# Fitting a helical minibinder to AER144Cp

How do you bind a surface that is both greasy and charged? The site on AER144Cp, a protein from Eremothecium, mixes aromatic rings and other hydrophobic side chains with arginines and lysines. A binder has to cover the former without stranding the latter away from water or a polar partner.

The target sequence is: MSDKGAGVRNGHARFGVLDVVRMAIGAGIGLWLLAKAGAWMGLQPRVSRDRGADLQPSQYWAEHGMEIPHVFTATELSQYSAGTGGTRPVLLAVLGHVYEVTRAPRLYGTKGPYRRFTGRDCSNLFGYAMWELGAMRAAACSSNVSNTTEVQLQRIRGWQRFYQERYPYVGVLV

The starting design, a 64-residue minibinder with two helices joined by a loop, is: NIIVIIVKFIKEFLTDLEYFVFDYIEENSDDDDDEVEKILEIAGRFALEFKKIYDKLKDYLKSQ

A model of the two together, with the target as the first chain:
Amino acid sequence: MSDKGAGVRNGHARFGVLDVVRMAIGAGIGLWLLAKAGAWMGLQPRVSRDRGADLQPSQYWAEHGMEIPHVFTATELSQYSAGTGGTRPVLLAVLGHVYEVTRAPRLYGTKGPYRRFTGRDCSNLFGYAMWELGAMRAAACSSNVSNTTEVQLQRIRGWQRFYQERYPYVGVLV
Amino acid sequence: NIIVIIVKFIKEFLTDLEYFVFDYIEENSDDDDDEVEKILEIAGRFALEFKKIYDKLKDYLKSQ
């Protein structure tokens, strides 16, 4: 096959960024399958992070005389969005439970793709699958999950469990 | 039934992939912010292909 387009296009990168990502995804699937096979055969249990120290609330709360767990209002929670500045932690809520996501600035920082979830309870948006990213970004943030399907609600509950296992729990939203 | 097993594997894989992508981005703090957006978009397209397979197999099982 010739790559000689007369005034049509520059040559295509046969090994472009998309191809590198496809190979990386293939390798990741292979590793994932090996880990699952090992776990099923009892050779390697599923990796579970021991995050005891990572689950401790930051010192911010003690320094400001605030007892954890704290009862947040929506207005109070909004003061802990990405980019509010200073030493304030970055918070988000899922199903009314508030988590410190400060340590993950690539996701929840001022330039993170999930910045809009910070300082808020966007539980409804966690119902969107990873292939529905455009729809998720077009939908309004809401703590109300009454209009979600049962599949979406199960996804939202799974995400709350994800945060519970990985991020400090600091309170409830009323 | 092997199809039931495959359906369960794909469901677990899709869930594991979502959480893995978030864990990966968190753990790789040196990545460019623009690369994070690309990772999410590509992972979503990839997951959709497995979602399509999952749906076809579920429809087949319902027809039994």

Every structure and effect here is predicted, and none comes from a binding measurement. Each candidate carries one mutation in the binder and is compared with the baseline, the best design so far.

## Along the first helix

The binder's Glu12 only grazes the target's Trp32 and Lys36. Does E12D disrupt association? No, predicted association is unaffected. The shorter aspartate keeps the charge and still brushes Trp32, so there was probably little to lose. The baseline stays.

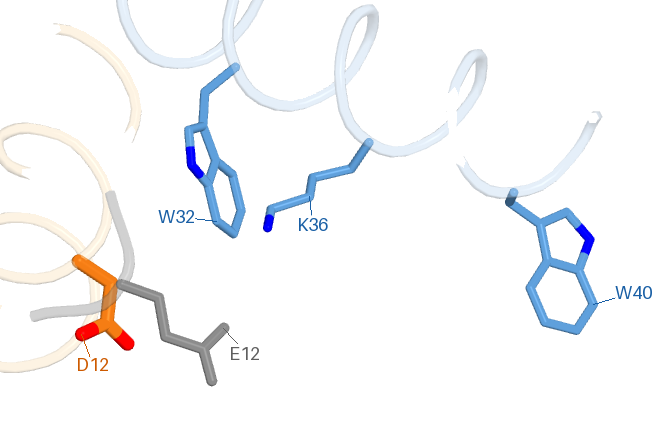
E12D beside the target's Trp32, Lys36 and Trp40, with the old side chain gray, the new one orange and target residues blue. Here and below, any dashes link polar atoms that lie close in one sampled model; the text follows the consensus of the predictions, so the two can differ.

The binder's Tyr19 lies against the target's Trp159 and Phe162 and hydrogen-bonds to the backbone of Gly158. Does Y19A make a better binder? No, a worse one in the model. Alanine reaches Phe162 but gives up Trp159 and the hydrogen bond. Tyrosine probably suits this spot by offering both a broad ring and a hydroxyl, though this candidate cannot separate their contributions.

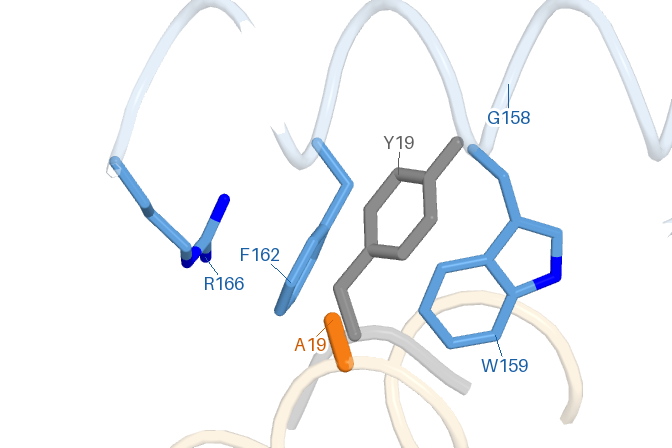
Y19A with the target's Gly158, Trp159, Phe162 and Arg166.

Farther along, the binder's Ile25 rests on the target's Arg106 and Leu107. How does I25M change affinity? It is predicted to lower it sharply. Methionine touches the same residues and even adds a backbone hydrogen bond to Arg106, so the contacts alone do not explain the drop. Perhaps compact, branched isoleucine fits better than a long, flexible chain.

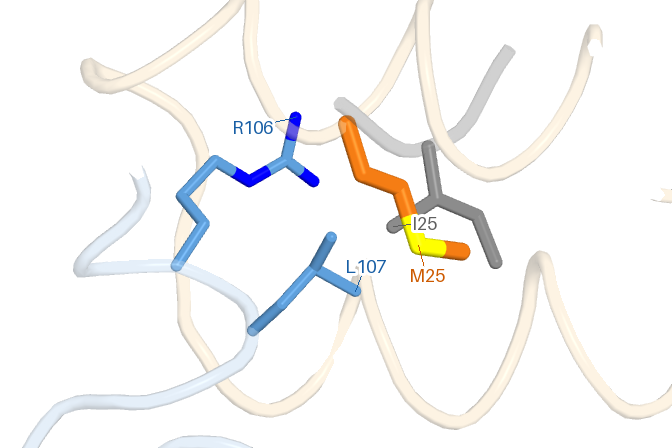
I25M with the target's Arg106 and Leu107.

## The second helix

The binder's Leu48 leans on the target's Trp131. What is the expected affinity change for L48F? None to speak of. Phenylalanine meets the same tryptophan, which seems to accept either hydrophobic partner, and leucine stays.

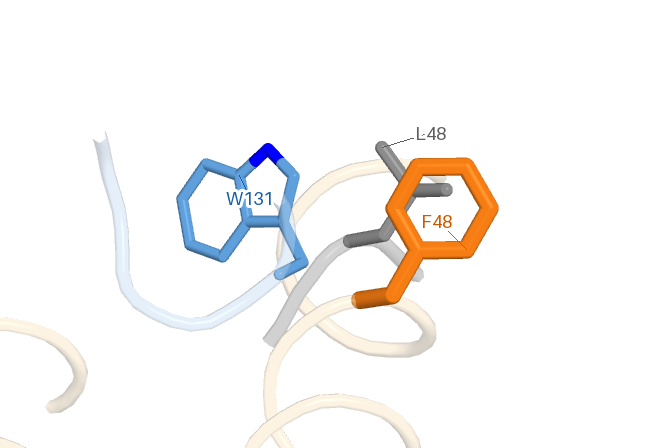
L48F beside the target's Trp131.

One turn away, the binder's Lys51 also lies against Trp131. Does K51F gain or lose affinity? Neither, by prediction. The ring preserves the contact, but lysine's hydrocarbon stretch may already provide all the packing that is useful here. The baseline keeps lysine.

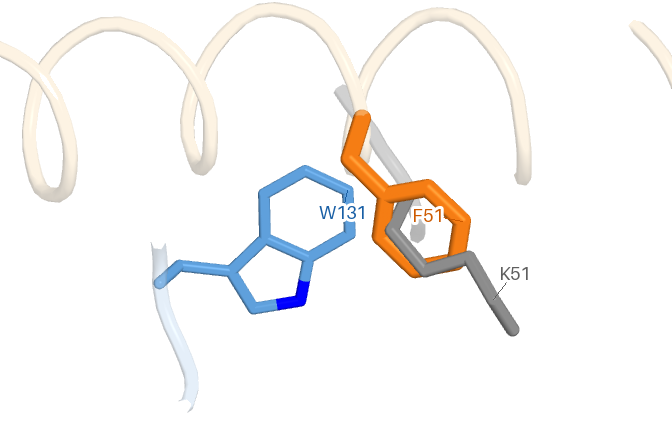
K51F beside the target's Trp131.

Near the start of this helix, the binder's Val36 sits against the target's Arg106 and Pro113. What is the verdict on V36Y? Strongly detrimental to modelled binding. Tyrosine keeps both neighbors, and the binder's Glu41 gains a salt bridge to the target's Arg137, but the binder's Phe22 loses its contact with the target's Phe162. The bulky ring may be prying the surfaces out of their close fit.

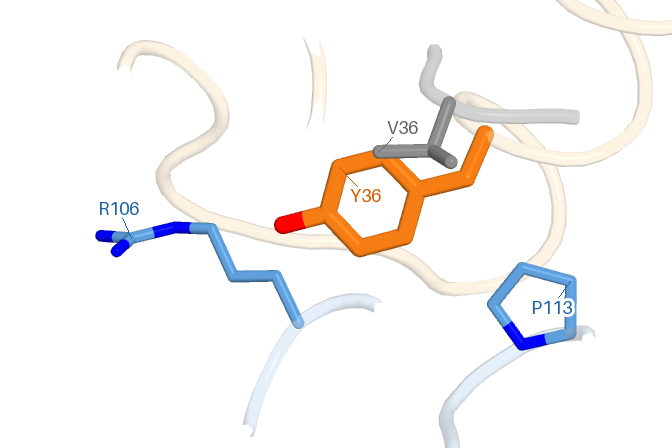
V36Y with the target's Arg106 and Pro113.

## The first helix's aromatic residues

The binder's Phe9 makes only glancing contact with the target's Trp32. Does F9V disrupt association? No, computed association is about the same. Valine has no lasting contact with the target, suggesting that the ring contributed little. The mutation is not kept.

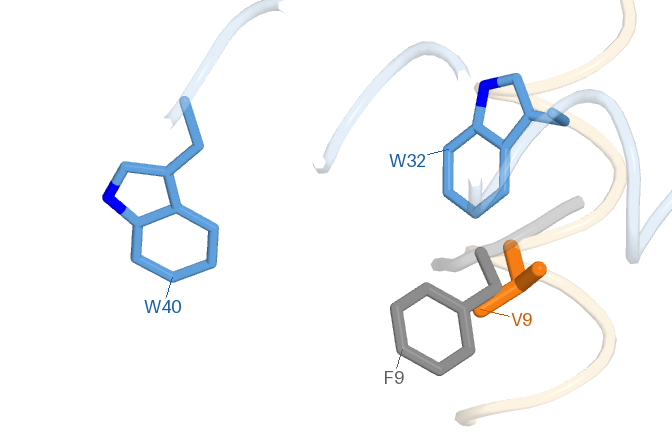
F9V near the target's Trp32 and Trp40.

The binder's Phe22 nestles among the target's Leu107, Tyr114, Trp159 and Phe162. Does F22Y improve the binder? No, it is predicted to make it worse. Tyrosine adds packing and hydrogen bonds with the target's Tyr108 and Tyr167, but loses Tyr114. Burying a hydroxyl means stripping away its water, and the new bonds may not repay that cost or the altered fit.

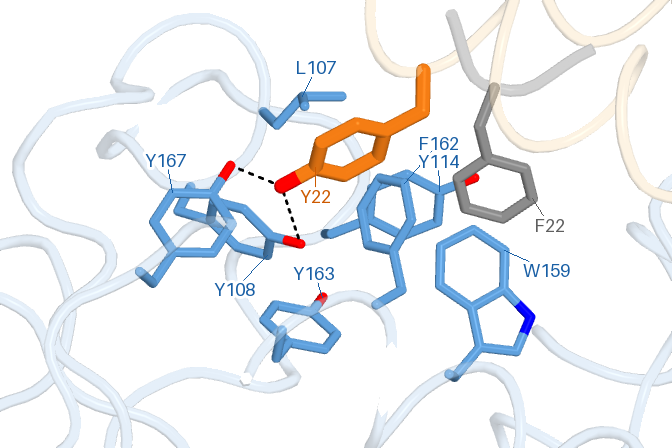
F22Y among the target's Leu107, Tyr108, Tyr114, Trp159, Phe162, Tyr163 and Tyr167.

The binder's Phe13 presses against the target's Trp32. What does F13I do to affinity? It probably lowers it, according to the prediction. Isoleucine touches the target's Leu33 instead. The binder's Phe20 picks up Trp32, while its Asp16 loses both packing and a hydrogen bond there. In this baseline, a flat ring seems the better match for the tryptophan, and Phe13 stays.

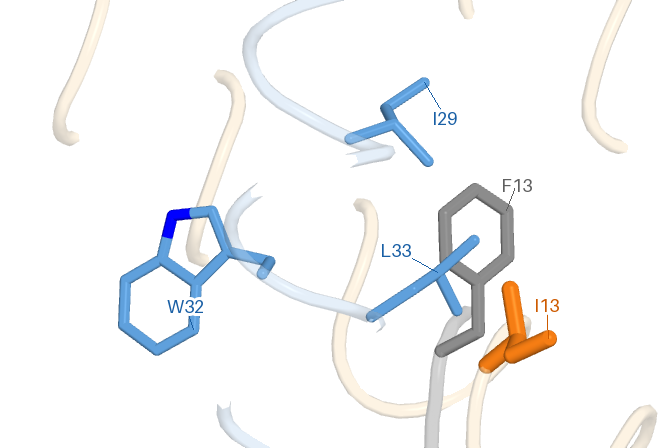
F13I with the target's Ile29, Trp32 and Leu33.

## The loop and the aromatic pocket

In the binder's acidic loop, Asp31 hydrogen-bonds through its backbone to the target's Arg106. What affinity change is expected for D31L? An increase, and this candidate becomes the baseline. Leucine keeps the backbone bond and adds no new contact, so the interface offers no clear explanation. One possibility is that removing a charge from a run of aspartates eases repulsion within the loop.

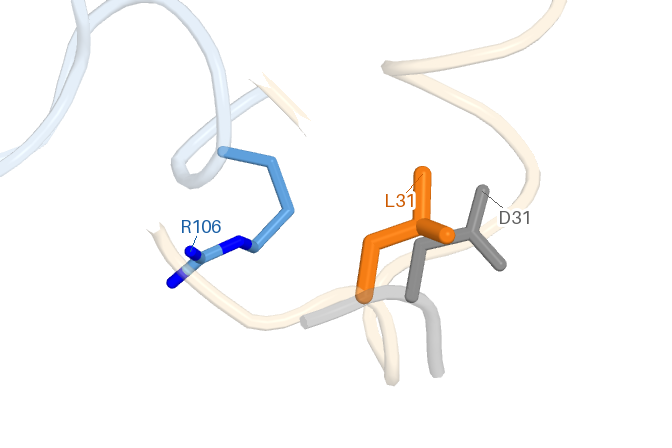
D31L beside the target's Arg106.

With Leu31 in place, the binder's Phe22 still contacts the target's Leu107, Tyr114, Trp159 and Phe162. Does F22N gain or lose affinity? It loses predicted affinity. Asparagine touches and hydrogen-bonds to Tyr114 but lets go of the other pocket residues. Together with F22Y, this suggests that the pocket prefers a nonpolar ring to added hydrogen bonds. Phe22 stays.

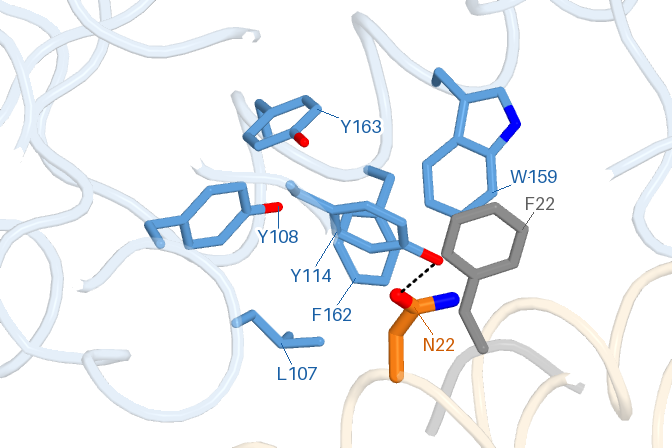
F22N among the target's Leu107, Tyr108, Tyr114, Trp159, Phe162 and Tyr163.

## Around the target's Met130

The binder's Glu18 lies against the target's Met130 and Trp159 and hydrogen-bonds to the Met130 backbone. And the verdict on E18P? Beneficial in the model, so it joins D31L in the baseline. Proline loses the hydrogen bond but keeps both packing partners. The binder's Val21 now reaches Met130 and its Leu40 reaches the target's Tyr114, while its Phe13 and Asp16 release the target's Trp32.

Proline usually strains a helix because it lacks a backbone NH. Here, replacing a charge with a small nonpolar ring may let the helix settle more closely onto a hydrophobic patch.

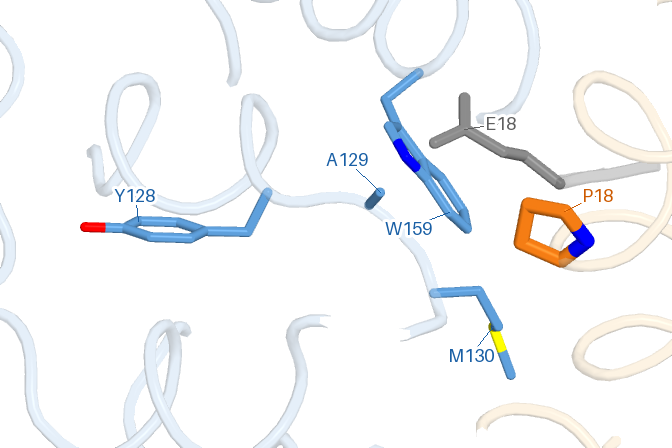
E18P with the target's Tyr128, Ala129, Met130 and Trp159.

On the second helix, the binder's Ala43 just brushes Met130. Does A43V disrupt association? No, modelled association holds steady. Valine makes fuller contact with Met130, but the binder shifts: its Val21 and Ala47 leave Met130, and its Leu40 leaves Tyr114. Meanwhile its Glu12 meets the target's Trp32, and its Asp16 forms a salt bridge with the target's Lys36. The gains and losses seem to cancel, and alanine stays.

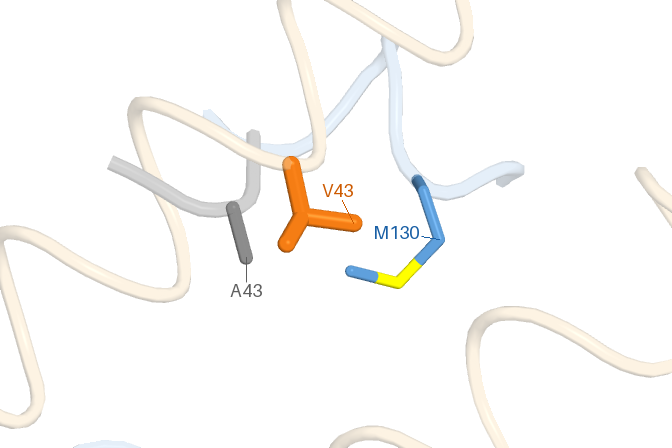
A43V beside the target's Met130.

## The edges of the interface

In the current baseline, the binder's Glu27 has no persistent contact with the target. Does E27D make a better binder? No, it is computed to be no different. The binder shifts, aspartate forms a salt bridge with the target's Arg49, and the binder's Phe13 returns to the target's Trp32. An ion pair at the edge probably earns little because water competes for both charges. The mutation is set aside.

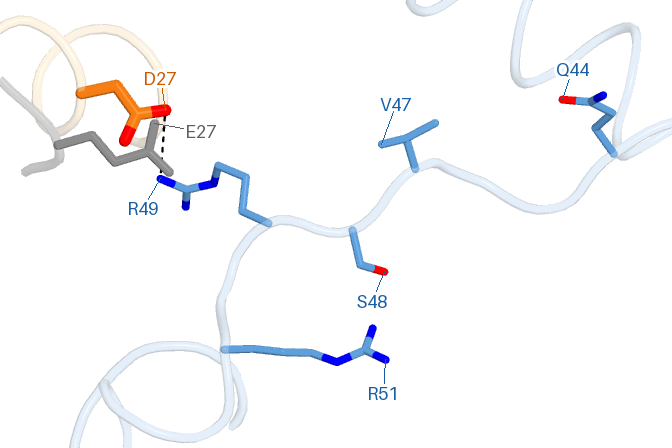
E27D near the target's Gln44, Val47, Ser48, Arg49 and Arg51.

The binder's Phe9 now rests on the target's Gly28 and Trp32. How does F9G affect affinity? The prediction leaves it about unchanged. Glycine makes no steady contact, but the binder repositions and its Phe13 takes up Trp32, perhaps compensating. As with F9V, the ring looks dispensable, though removing it brings no benefit and the baseline stands.

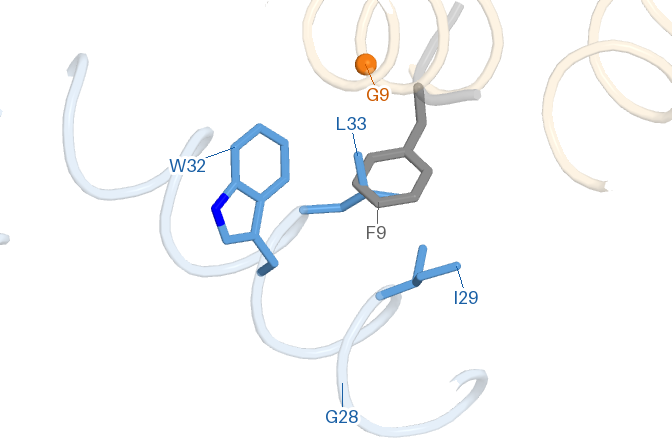
F9G near the target's Gly28, Ile29, Trp32 and Leu33.

The binder's Phe50 touches the target's Ala24. What is the expected affinity change for F50W? Essentially none. The larger ring finds no stable partner, and as the binder moves, its Leu14 loses the target's Trp131 and its Ala47 loses Met130. These contacts may each count for little, but tryptophan offers no advantage and is not kept.

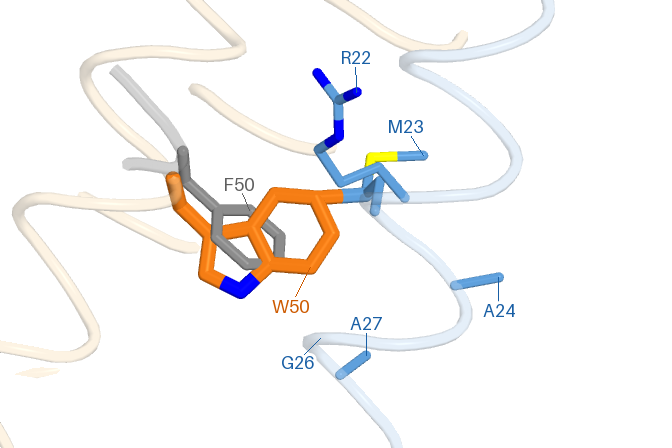
F50W near the target's Arg22, Met23, Ala24, Gly26 and Ala27.

## Small residues facing Met130 and Trp131

The binder's Ala47 sets its methyl group against the target's Met130. Does A47G gain or lose affinity? Neither; predicted affinity hardly moves. Glycine only skims the target's Trp131, while the binder's Phe13 regains Trp32. The methyl contact appears minor or replaceable, and alanine remains.

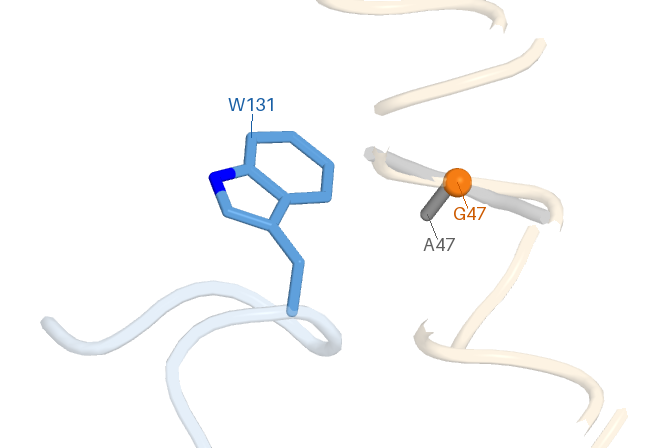
A47G beside the target's Trp131, with the old binder laid onto the new pose.

The binder's Gly44 sits just within reach of the target's Met130 and Trp131. What is the verdict on G44S? Neutral for computed binding. Serine hydrogen-bonds to the Met130 backbone and touches the target's Leu133. The binder shifts, its Ser29 gaining a backbone hydrogen bond to the target's Arg106 while its Phe9 leaves Trp32 and its Val21 leaves Met130. This looks like an even trade, so glycine stays.

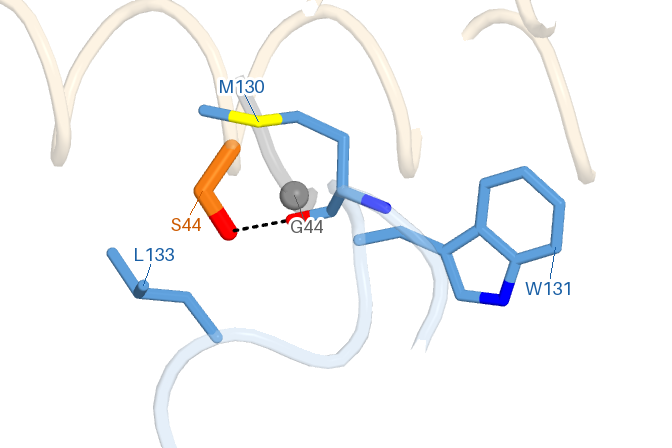
G44S with the target's Met130, Trp131 and Leu133.

## What this target wants

The best design is E18P/D31L, predicted to bind far better than the starting design and modelled with a confident interface.

Its sequence is: NIIVIIVKFIKEFLTDLPYFVFDYIEENSDLDDDEVEKILEIAGRFALEFKKIYDKLKDYLKSQ

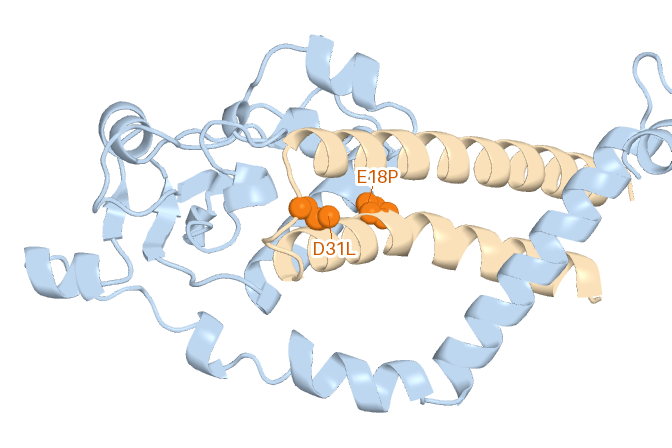
The final complex, with the target pale blue, the binder pale orange and the side chains that differ from the start shown as orange spheres.

The predictions favor a binder anchored on the target's aromatic patch. Keep phenylalanine at binder position 22, among the target's Leu107, Tyr114, Trp159 and Phe162, and tyrosine at 19, where it can both pack and bond to the Gly158 backbone. Beside the target's Arg106, they favor compact, branched side chains, isoleucine at 25 and valine at 36.

They also prefer proline to glutamate at 18, against the target's Met130 and Trp159, and leucine to aspartate at 31, where the backbone makes the contact. Phenylalanine beats isoleucine at 13 in the starting design, although its Trp32 contact is absent from the final model. The binder's Asp23, Glu26, Asp33 and Glu37 pair with the target's Arg166, Arg103, Arg106 and Arg137 respectively, but no candidate tests their worth.

Binder positions 9, 12, 27, 43, 44, 47, 48, 50 and 51 tolerate the mutations tried without a predicted gain. The changes to avoid are a polar group at 22, a stripped-down side chain at 19, a longer one at 25 and a bulky ring at 36. In these models, an extra hydrogen bond or salt bridge does not make up for disturbing the hydrophobic fit.